User: The target is a helix-turn-helix transcriptional regulator from Atopobiaceae: MDIGRAIREIATSKNITQADISRTTGLPDAHINQLWKSKIYDPRASILFKVSSALQVTPSDIFNLALEYEHPKDKAD

The starting design is a 68-residue minibinder: SSEQEFYNALFPALEKILQERPEEIDDAKEELMAATSSDEVRRVLEKYGVGDMAEEVVEAFEAWRAEQ

Computed backbone of the complex, before any changes:
């Protein structure tokens, strides 16, 4: 499941940069870049909650978007 | 999907753990994601103080597993 792609696409749609996320979350720029490159397949919960807050979404929103890449519009009720 | 419903039940429970035990949140998620049975999911939720949410999470877990 591509969590990094979901994060990138939400951030891009809201014009939120990697630097914005790093500033808001306090996470190092290198860590944010690894998320962007989809190098972290199972991000820690503390990271996930901080990033989702910076994007103004819930962690569920991120996971559900990543699932849509695997099953487009399969369960969109 | 049943997987989406599982995440929709799981993350509110994790958020409650985060509010009450923030230093334990990473361990809680790791244990929940490693769980392979409903009993294990329930025990982990109880371990981290959110046993009152266990029935909802377990129900969604079982529905997801039944579809696999």
């Amino acid at each position: 499941m591509d969590i990094g792609r979901a994060i990138r696409e939400i951030a891009t749609s809201k014009n939120i940069t990697q630097a914005d996320i790093s500033r808001t979350t306090g996470l190092p720029d290198a860590h944010i870049n690894q998320l962007w490159k989809s190098k972290i397949y199972d991000p820690r919960a503390s990271i996930l909650f901080k990033v989702s807050s910076a994007l103004q979404v819930t962690p569920s929103d991120i996971f559900n978007l990543a699932l849509e890449y695997e099953h487009p519009k399969d369960k969109a009720d | 999907s049943s997987e989406q419903e599982f995440y929709n039940a799981l993350f509110p429970a994790l958020e409650k753990i985060l509010q009450e035990r923030p230093e334990e949140i990473d361990d809680a998620k790791e244990e929940l994601m490693a769980a392979t049975s409903s009993d294990e999911v329930r025990r982990v939720l109880e371990k981290y103080g959110v046993g009152d949410m266990a029935e909802e999470v377990v129900e969604a877990f079982e529905a997801w597993r039944a579809e696999q």

How does it sit on the target?

Model: Its first helix lays Tyr7, Phe11, Leu14 and Leu18 along a hydrophobic surface that includes target Phe49 and Phe63. From its second helix, Asp26 and Lys29 reach the target stretch from Asp42 to Ser46. All structures and binding outcomes here are computed, not measured. Each step makes swaps in the best binder so far, called the baseline, and only improvements carry forward.

User: Does Tyr7Trp/Lys29Asn leave affinity intact?

Model: No, predicted affinity drops. Binder Tyr7 touches target Met1, Phe63 and Leu67 and has a backbone hydrogen bond with Ser60; tryptophan keeps only Phe63. Binder Asn29 still meets target Ala45 but lacks lysine's salt bridge to Asp42 and hydrogen bond to the Pro43 backbone. Either swap could be responsible.

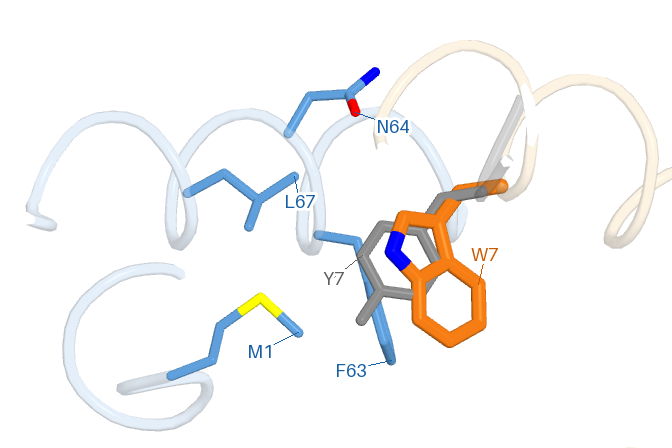
Tyr7Trp beside target Met1, Phe63, Asn64 and Leu67, with the old side chain gray, the new one orange and target residues blue. Here and below, any dashes link polar atoms that lie close in one sampled model; the discussion ignores those that don't recur across predictions.

User: Is the Leu14Phe variant worse at binding than the baseline?

Model: Yes, it is predicted to be far worse. Binder Leu14 rests against target Phe49, and with phenylalanine there is no reliable placement of the binder. The larger, rigid ring may not fit.

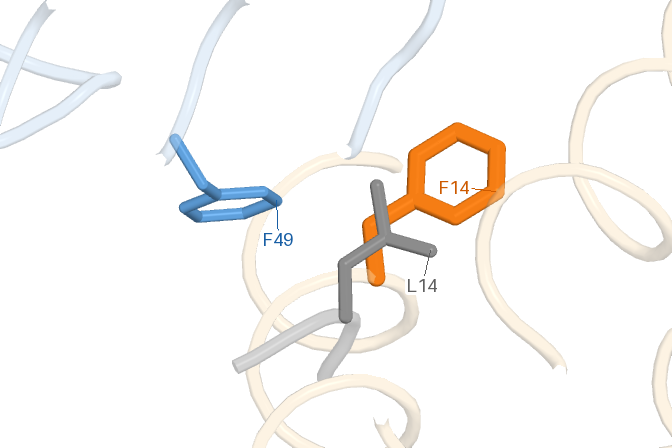
Leu14Phe beside target Phe49.

User: Any binding penalty from Leu18Ile?

Model: Yes, a predicted penalty. Isoleucine still touches target Phe49, but binder Ile25 loses its contact with that ring. Branching nearer the backbone may disturb how the binder's helices close around it.

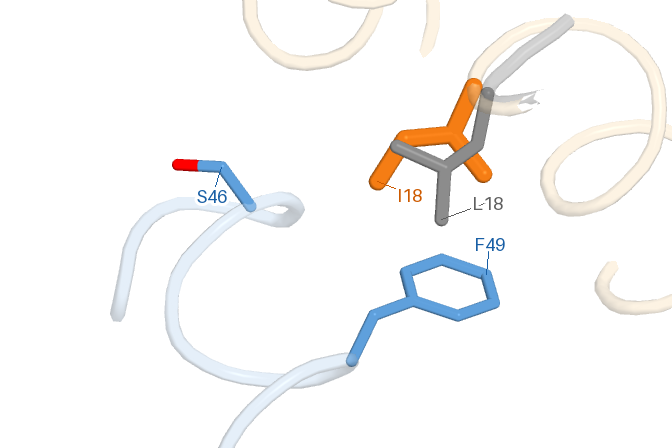
Leu18Ile near target Ser46 and Phe49.

User: State whether Phe11Leu/Glu15Asp is favourable or unfavourable for binding.

Model: Strongly unfavourable in the prediction. Binder Phe11 nestles among target Leu48, Phe49, Pro59, Ser60 and Phe63, while binder Glu15 leans on Phe49. Both replacements are smaller, and no convincing complex emerges. They may underfill the interface, though their effects cannot be separated.

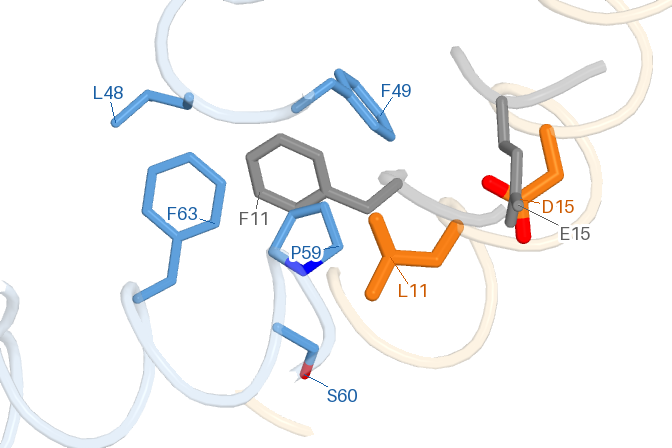
Phe11Leu/Glu15Asp with target Leu48, Phe49, Pro59, Ser60 and Phe63.

User: Does affinity hold up with Tyr7Val/Ile25Leu?

Model: No, computed affinity falls. The swaps remove the ring touching target Met1, Phe63 and Leu67 and reshape the second-helix side chain against target Ser46 and Phe49. The binder's position becomes uncertain, so the new contacts are unknown.

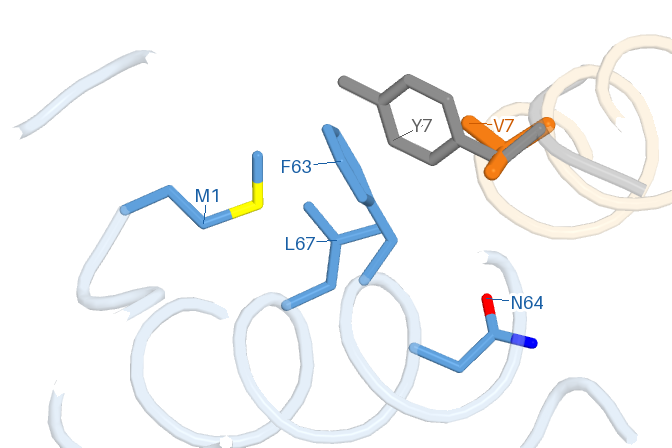
Tyr7Val near target Met1, Phe63, Asn64 and Leu67.

User: Does Tyr7Met bind worse than the baseline?

Model: Yes, modelled binding is much worse, with no dependable docking. Methionine is hydrophobic, but its flexible chain probably cannot replace tyrosine's broad face against target Met1, Phe63 and Leu67.

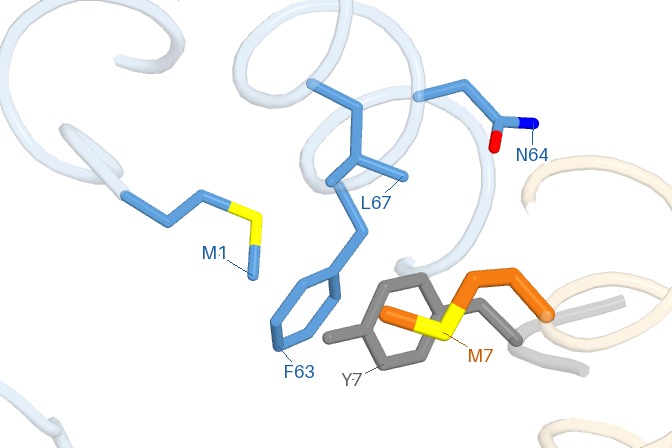
Tyr7Met near target Met1, Phe63, Asn64 and Leu67.

User: Any penalty from Tyr7Val alone?

Model: Yes, binding is predicted to weaken. Valine touches target Ser60 and Phe63 but misses Met1 and Leu67, and the backbone hydrogen bond disappears. Binder Phe11 also loses target Ser60. Valine seems too short, and it carries a cost even without Ile25Leu.

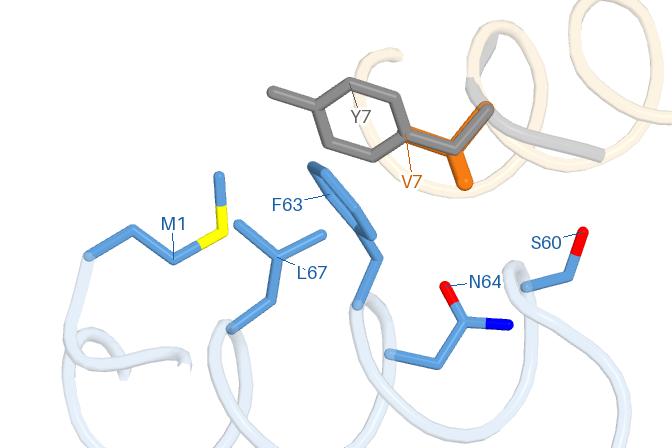
Tyr7Val with target Met1, Ser60, Phe63, Asn64 and Leu67.

User: Is Tyr7Trp/Leu14Gln favourable or unfavourable?

Model: Very unfavourable for predicted binding, and the binder finds no clear position. Besides enlarging the ring at position 7, this puts a polar amide where leucine meets target Phe49. Burying an amide without a hydrogen-bond partner is generally costly, but this step does not isolate that effect.

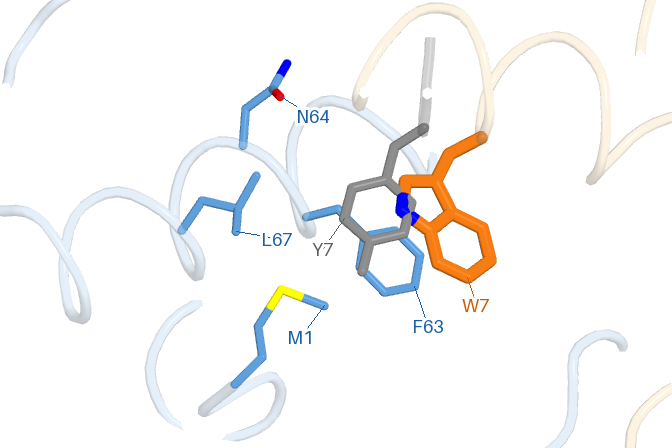
Tyr7Trp near target Met1, Phe63, Asn64 and Leu67.

User: Does Glu3Ile/Glu15Trp leave affinity intact?

Model: No, expected affinity drops sharply. Binder Glu3 lies against target Leu67, and binder Glu15 against target Phe49. Although both partners are hydrophobic, the greasier replacements yield no trustworthy complex. Crowding by tryptophan is one possibility, and isoleucine may contribute.

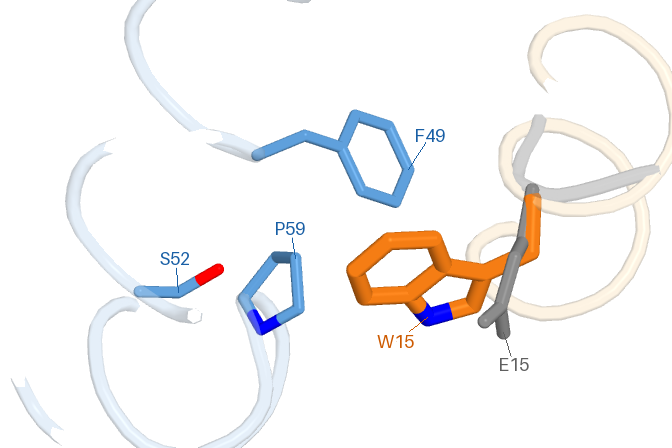
Glu15Trp laid onto the baseline's pose, with target Phe49, Ser52 and Pro59.

User: Is Asp26Lys worse than the baseline?

Model: Yes, far worse in predicted binding. Binder Asp26 forms a salt bridge with target Arg44 and hydrogen bonds to Ser46 and the backbone of Ala45 and Ser46. That is the start of a target helix, where exposed backbone NH groups suit a carboxylate. Lysine cannot accept those bonds and may repel the arginine, which could explain why no settled arrangement appears.

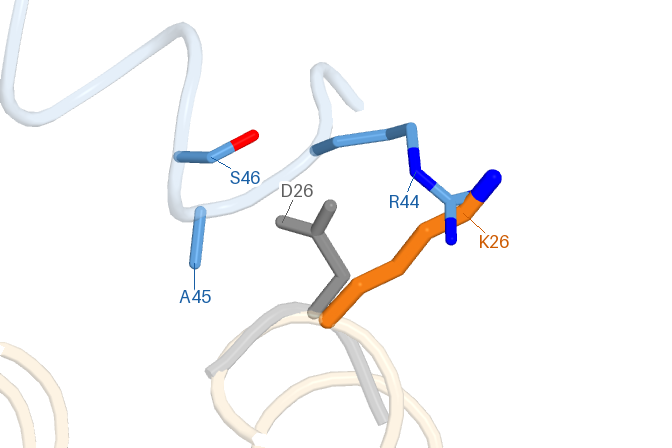
Asp26Lys laid onto the baseline's pose, with target Arg44, Ala45 and Ser46.

User: Any binding penalty from Glu3Val?

Model: Yes, a computed penalty. Valine keeps the contact with target Leu67, but binder Tyr7 loses target Met1. Glutamate generally suits the beginning of a helix better, so this end of the binder may shift.

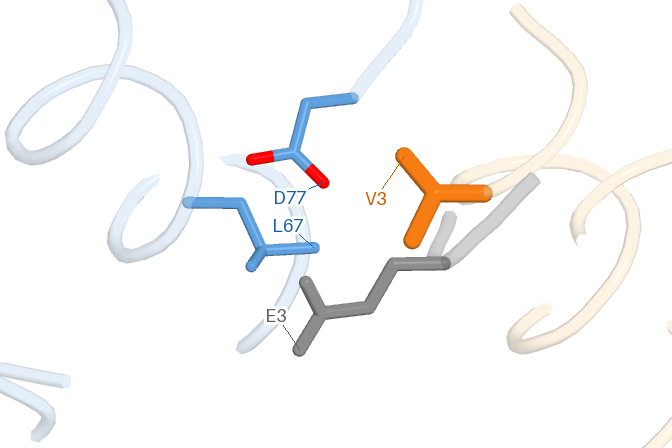
Glu3Val near target Leu67 and Asp77.

User: State whether Asn8Gln is favourable or unfavourable.

Model: Unfavourable, as modelled. Binder Asn8 hydrogen bonds to target Asn64, whereas glutamine only grazes Ser60 and Asn64. The extra methylene probably carries the same amide out of register.

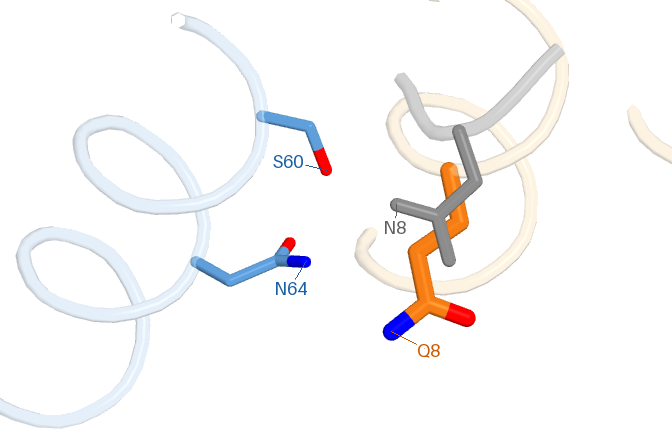
Asn8Gln near target Ser60 and Asn64.

User: Does affinity survive Ser1Met/Phe11Ile?

Model: No, predicted affinity falls steeply, and the docking is unresolved. Binder Ser1, at the chain's tip, has no consistent target contact, while Phe11 occupies the middle of the hydrophobic patch. Losing that ring is the likelier cause, though neither swap is tried alone.

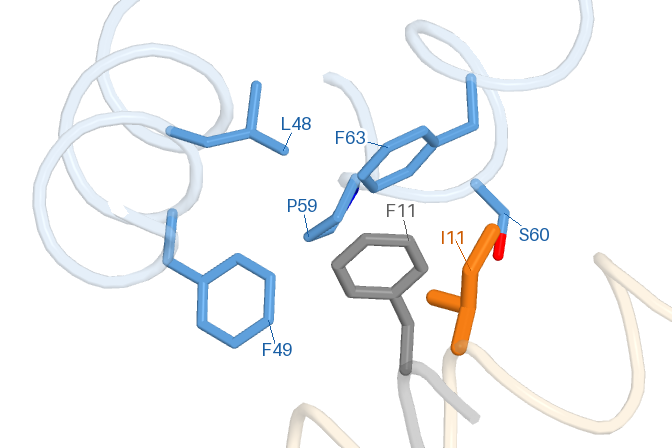
Phe11Ile with target Leu48, Phe49, Pro59, Ser60 and Phe63.

User: Is Lys29Phe worse at binding than the baseline?

Model: No, it is predicted to be better, and it replaces the starting design as the baseline. Phenylalanine gives up lysine's bonds to target Asp42 and Pro43, keeps Ala45, and reaches Leu48 and Phe63. Extending the hydrophobic interface apparently outweighs the lost polar links. Elsewhere, binder Ser1 gains a backbone hydrogen bond with target Asp77, and binder Phe11 loses target Leu48.

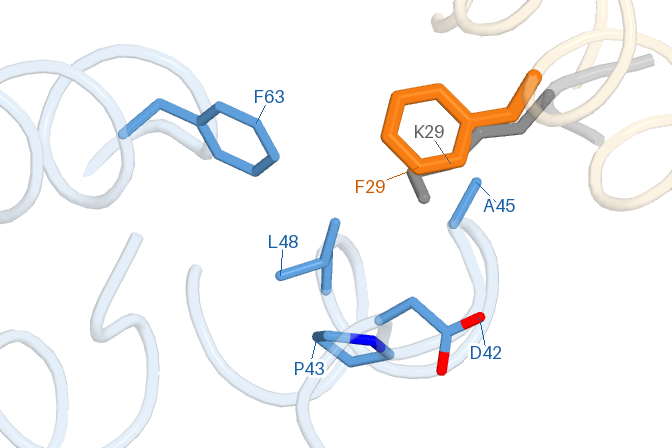
Lys29Phe with target Asp42, Pro43, Ala45, Leu48 and Phe63.

User: Any penalty from Asp26Val?

Model: Yes, a large predicted one. In this baseline, binder Asp26 touches target Arg44 without a salt bridge but keeps its hydrogen bonds to Ala45 and Ser46. Valine, like lysine, cannot accept them and leaves the binder without a credible placement. This suggests that the hydrogen bonds matter beyond charge pairing.

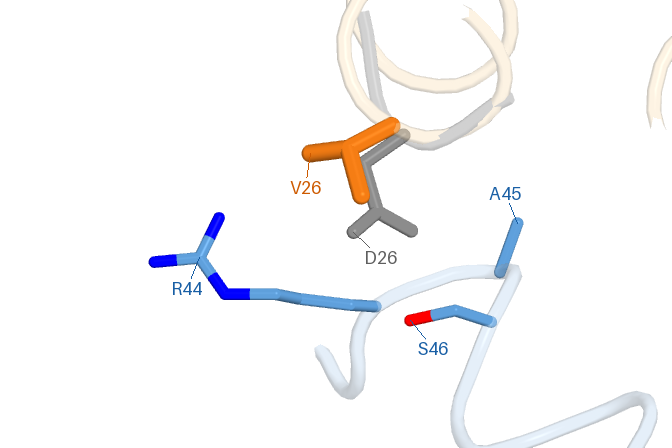
Asp26Val laid onto the baseline's pose, with target Arg44, Ala45 and Ser46.

User: Is Leu14Ile/Ile25Phe favourable or unfavourable?

Model: Markedly unfavourable for computed binding. Both original side chains touch target Phe49, and binder Ile25 also meets target Ser46. Altered branching and added bulk might crowd this cluster, but the complex is too uncertain to show how.

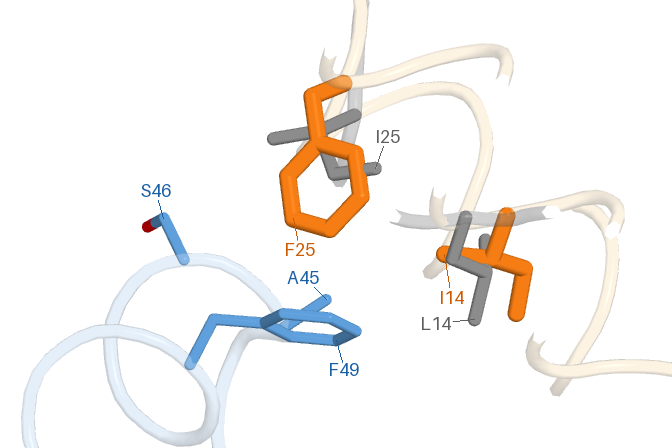
Leu14Ile/Ile25Phe near target Ala45, Ser46 and Phe49.

User: Does Glu3Asp leave affinity intact?

Model: No, predicted affinity drops a long way. Aspartate keeps both the negative charge and the contact with target Leu67, so the contacts do not explain the loss.

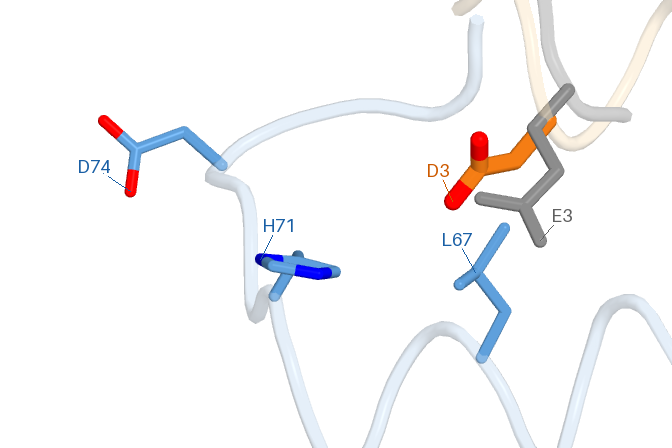
Glu3Asp near target Leu67, His71 and Asp74.

User: Is Gln4Ser worse than the baseline?

Model: No, modelled binding is better, and the swap joins Lys29Phe in the baseline. Binder Gln4 simply rests against target Asn64, whereas serine hydrogen bonds to it. That short polar link plausibly supplies the gain, even as binder Ser1 loses its bond with target Asp77.

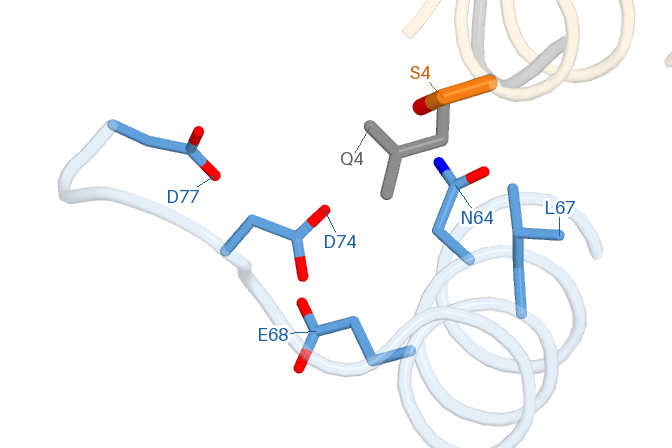
Gln4Ser with target Asn64, Leu67, Glu68, Asp74 and Asp77.

User: Any binding penalty from Glu15Gly/Ile25Val?

Model: None; it's a predicted bonus, and both swaps are kept. Binder Gly15 only brushes target Phe49, where glutamate leans on it, and binder Val25 keeps target Ser46 but lets go of Phe49. Meanwhile, binder Phe11 regains target Leu48. Trimming the rim may let the centre seat better, though neither swap can be credited alone.

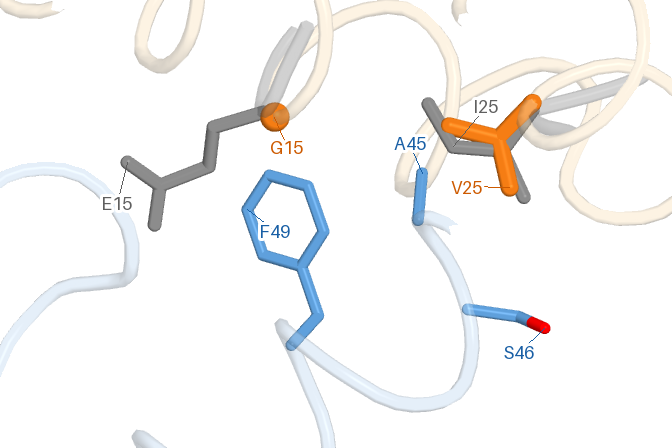
Glu15Gly/Ile25Val near target Ala45, Ser46 and Phe49.

User: Which design is best overall?

Model: The one carrying Gln4Ser/Glu15Gly/Ile25Val/Lys29Phe. It is predicted to bind far better than the start, with a confidently modelled interface, although binder Glu5 lies near the like-charged target Asp77.

Its sequence is: SSESEFYNALFPALGKILQERPEEVDDAFEELMAATSSDEVRRVLEKYGVGDMAEEVVEAFEAWRAEQ

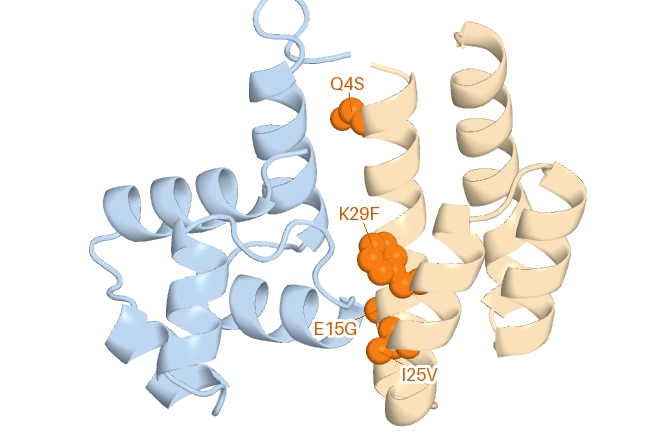
The final complex, with the target pale blue, the binder pale orange and side chains that differ from the start as orange spheres.

User: What does this target want from a binder?

Model: The predictions favour an aromatic centre: binder Phe11 among target Leu48, Phe49, Pro59, Ser60 and Phe63, binder Tyr7 against target Met1 and Phe63, and binder Phe29 against target Ala45, Leu48 and Phe63. Leucines at binder positions 14 and 18 cover target Phe49, with glycine at 15 and valine at 25 favoured as a pair.

They also favour short polar side chains around that centre, with binder Asp26 capping the target helix at Ala45 and Ser46, and binder Ser4 and Asn8 hydrogen bonding to target Asn64. Glutamate is preferred at binder position 3, for reasons the contacts leave unclear.

On the binder, the predictions argue against replacing Tyr7 or Phe11, removing the Asp26 carboxylate, lengthening Asn8, or adding bulk at positions 14, 15 and 25, though some of that evidence comes only from paired swaps. Even conservative changes such as Leu18Ile and Glu3Asp cost predicted affinity, so side-chain shape and reach appear to count alongside chemical class.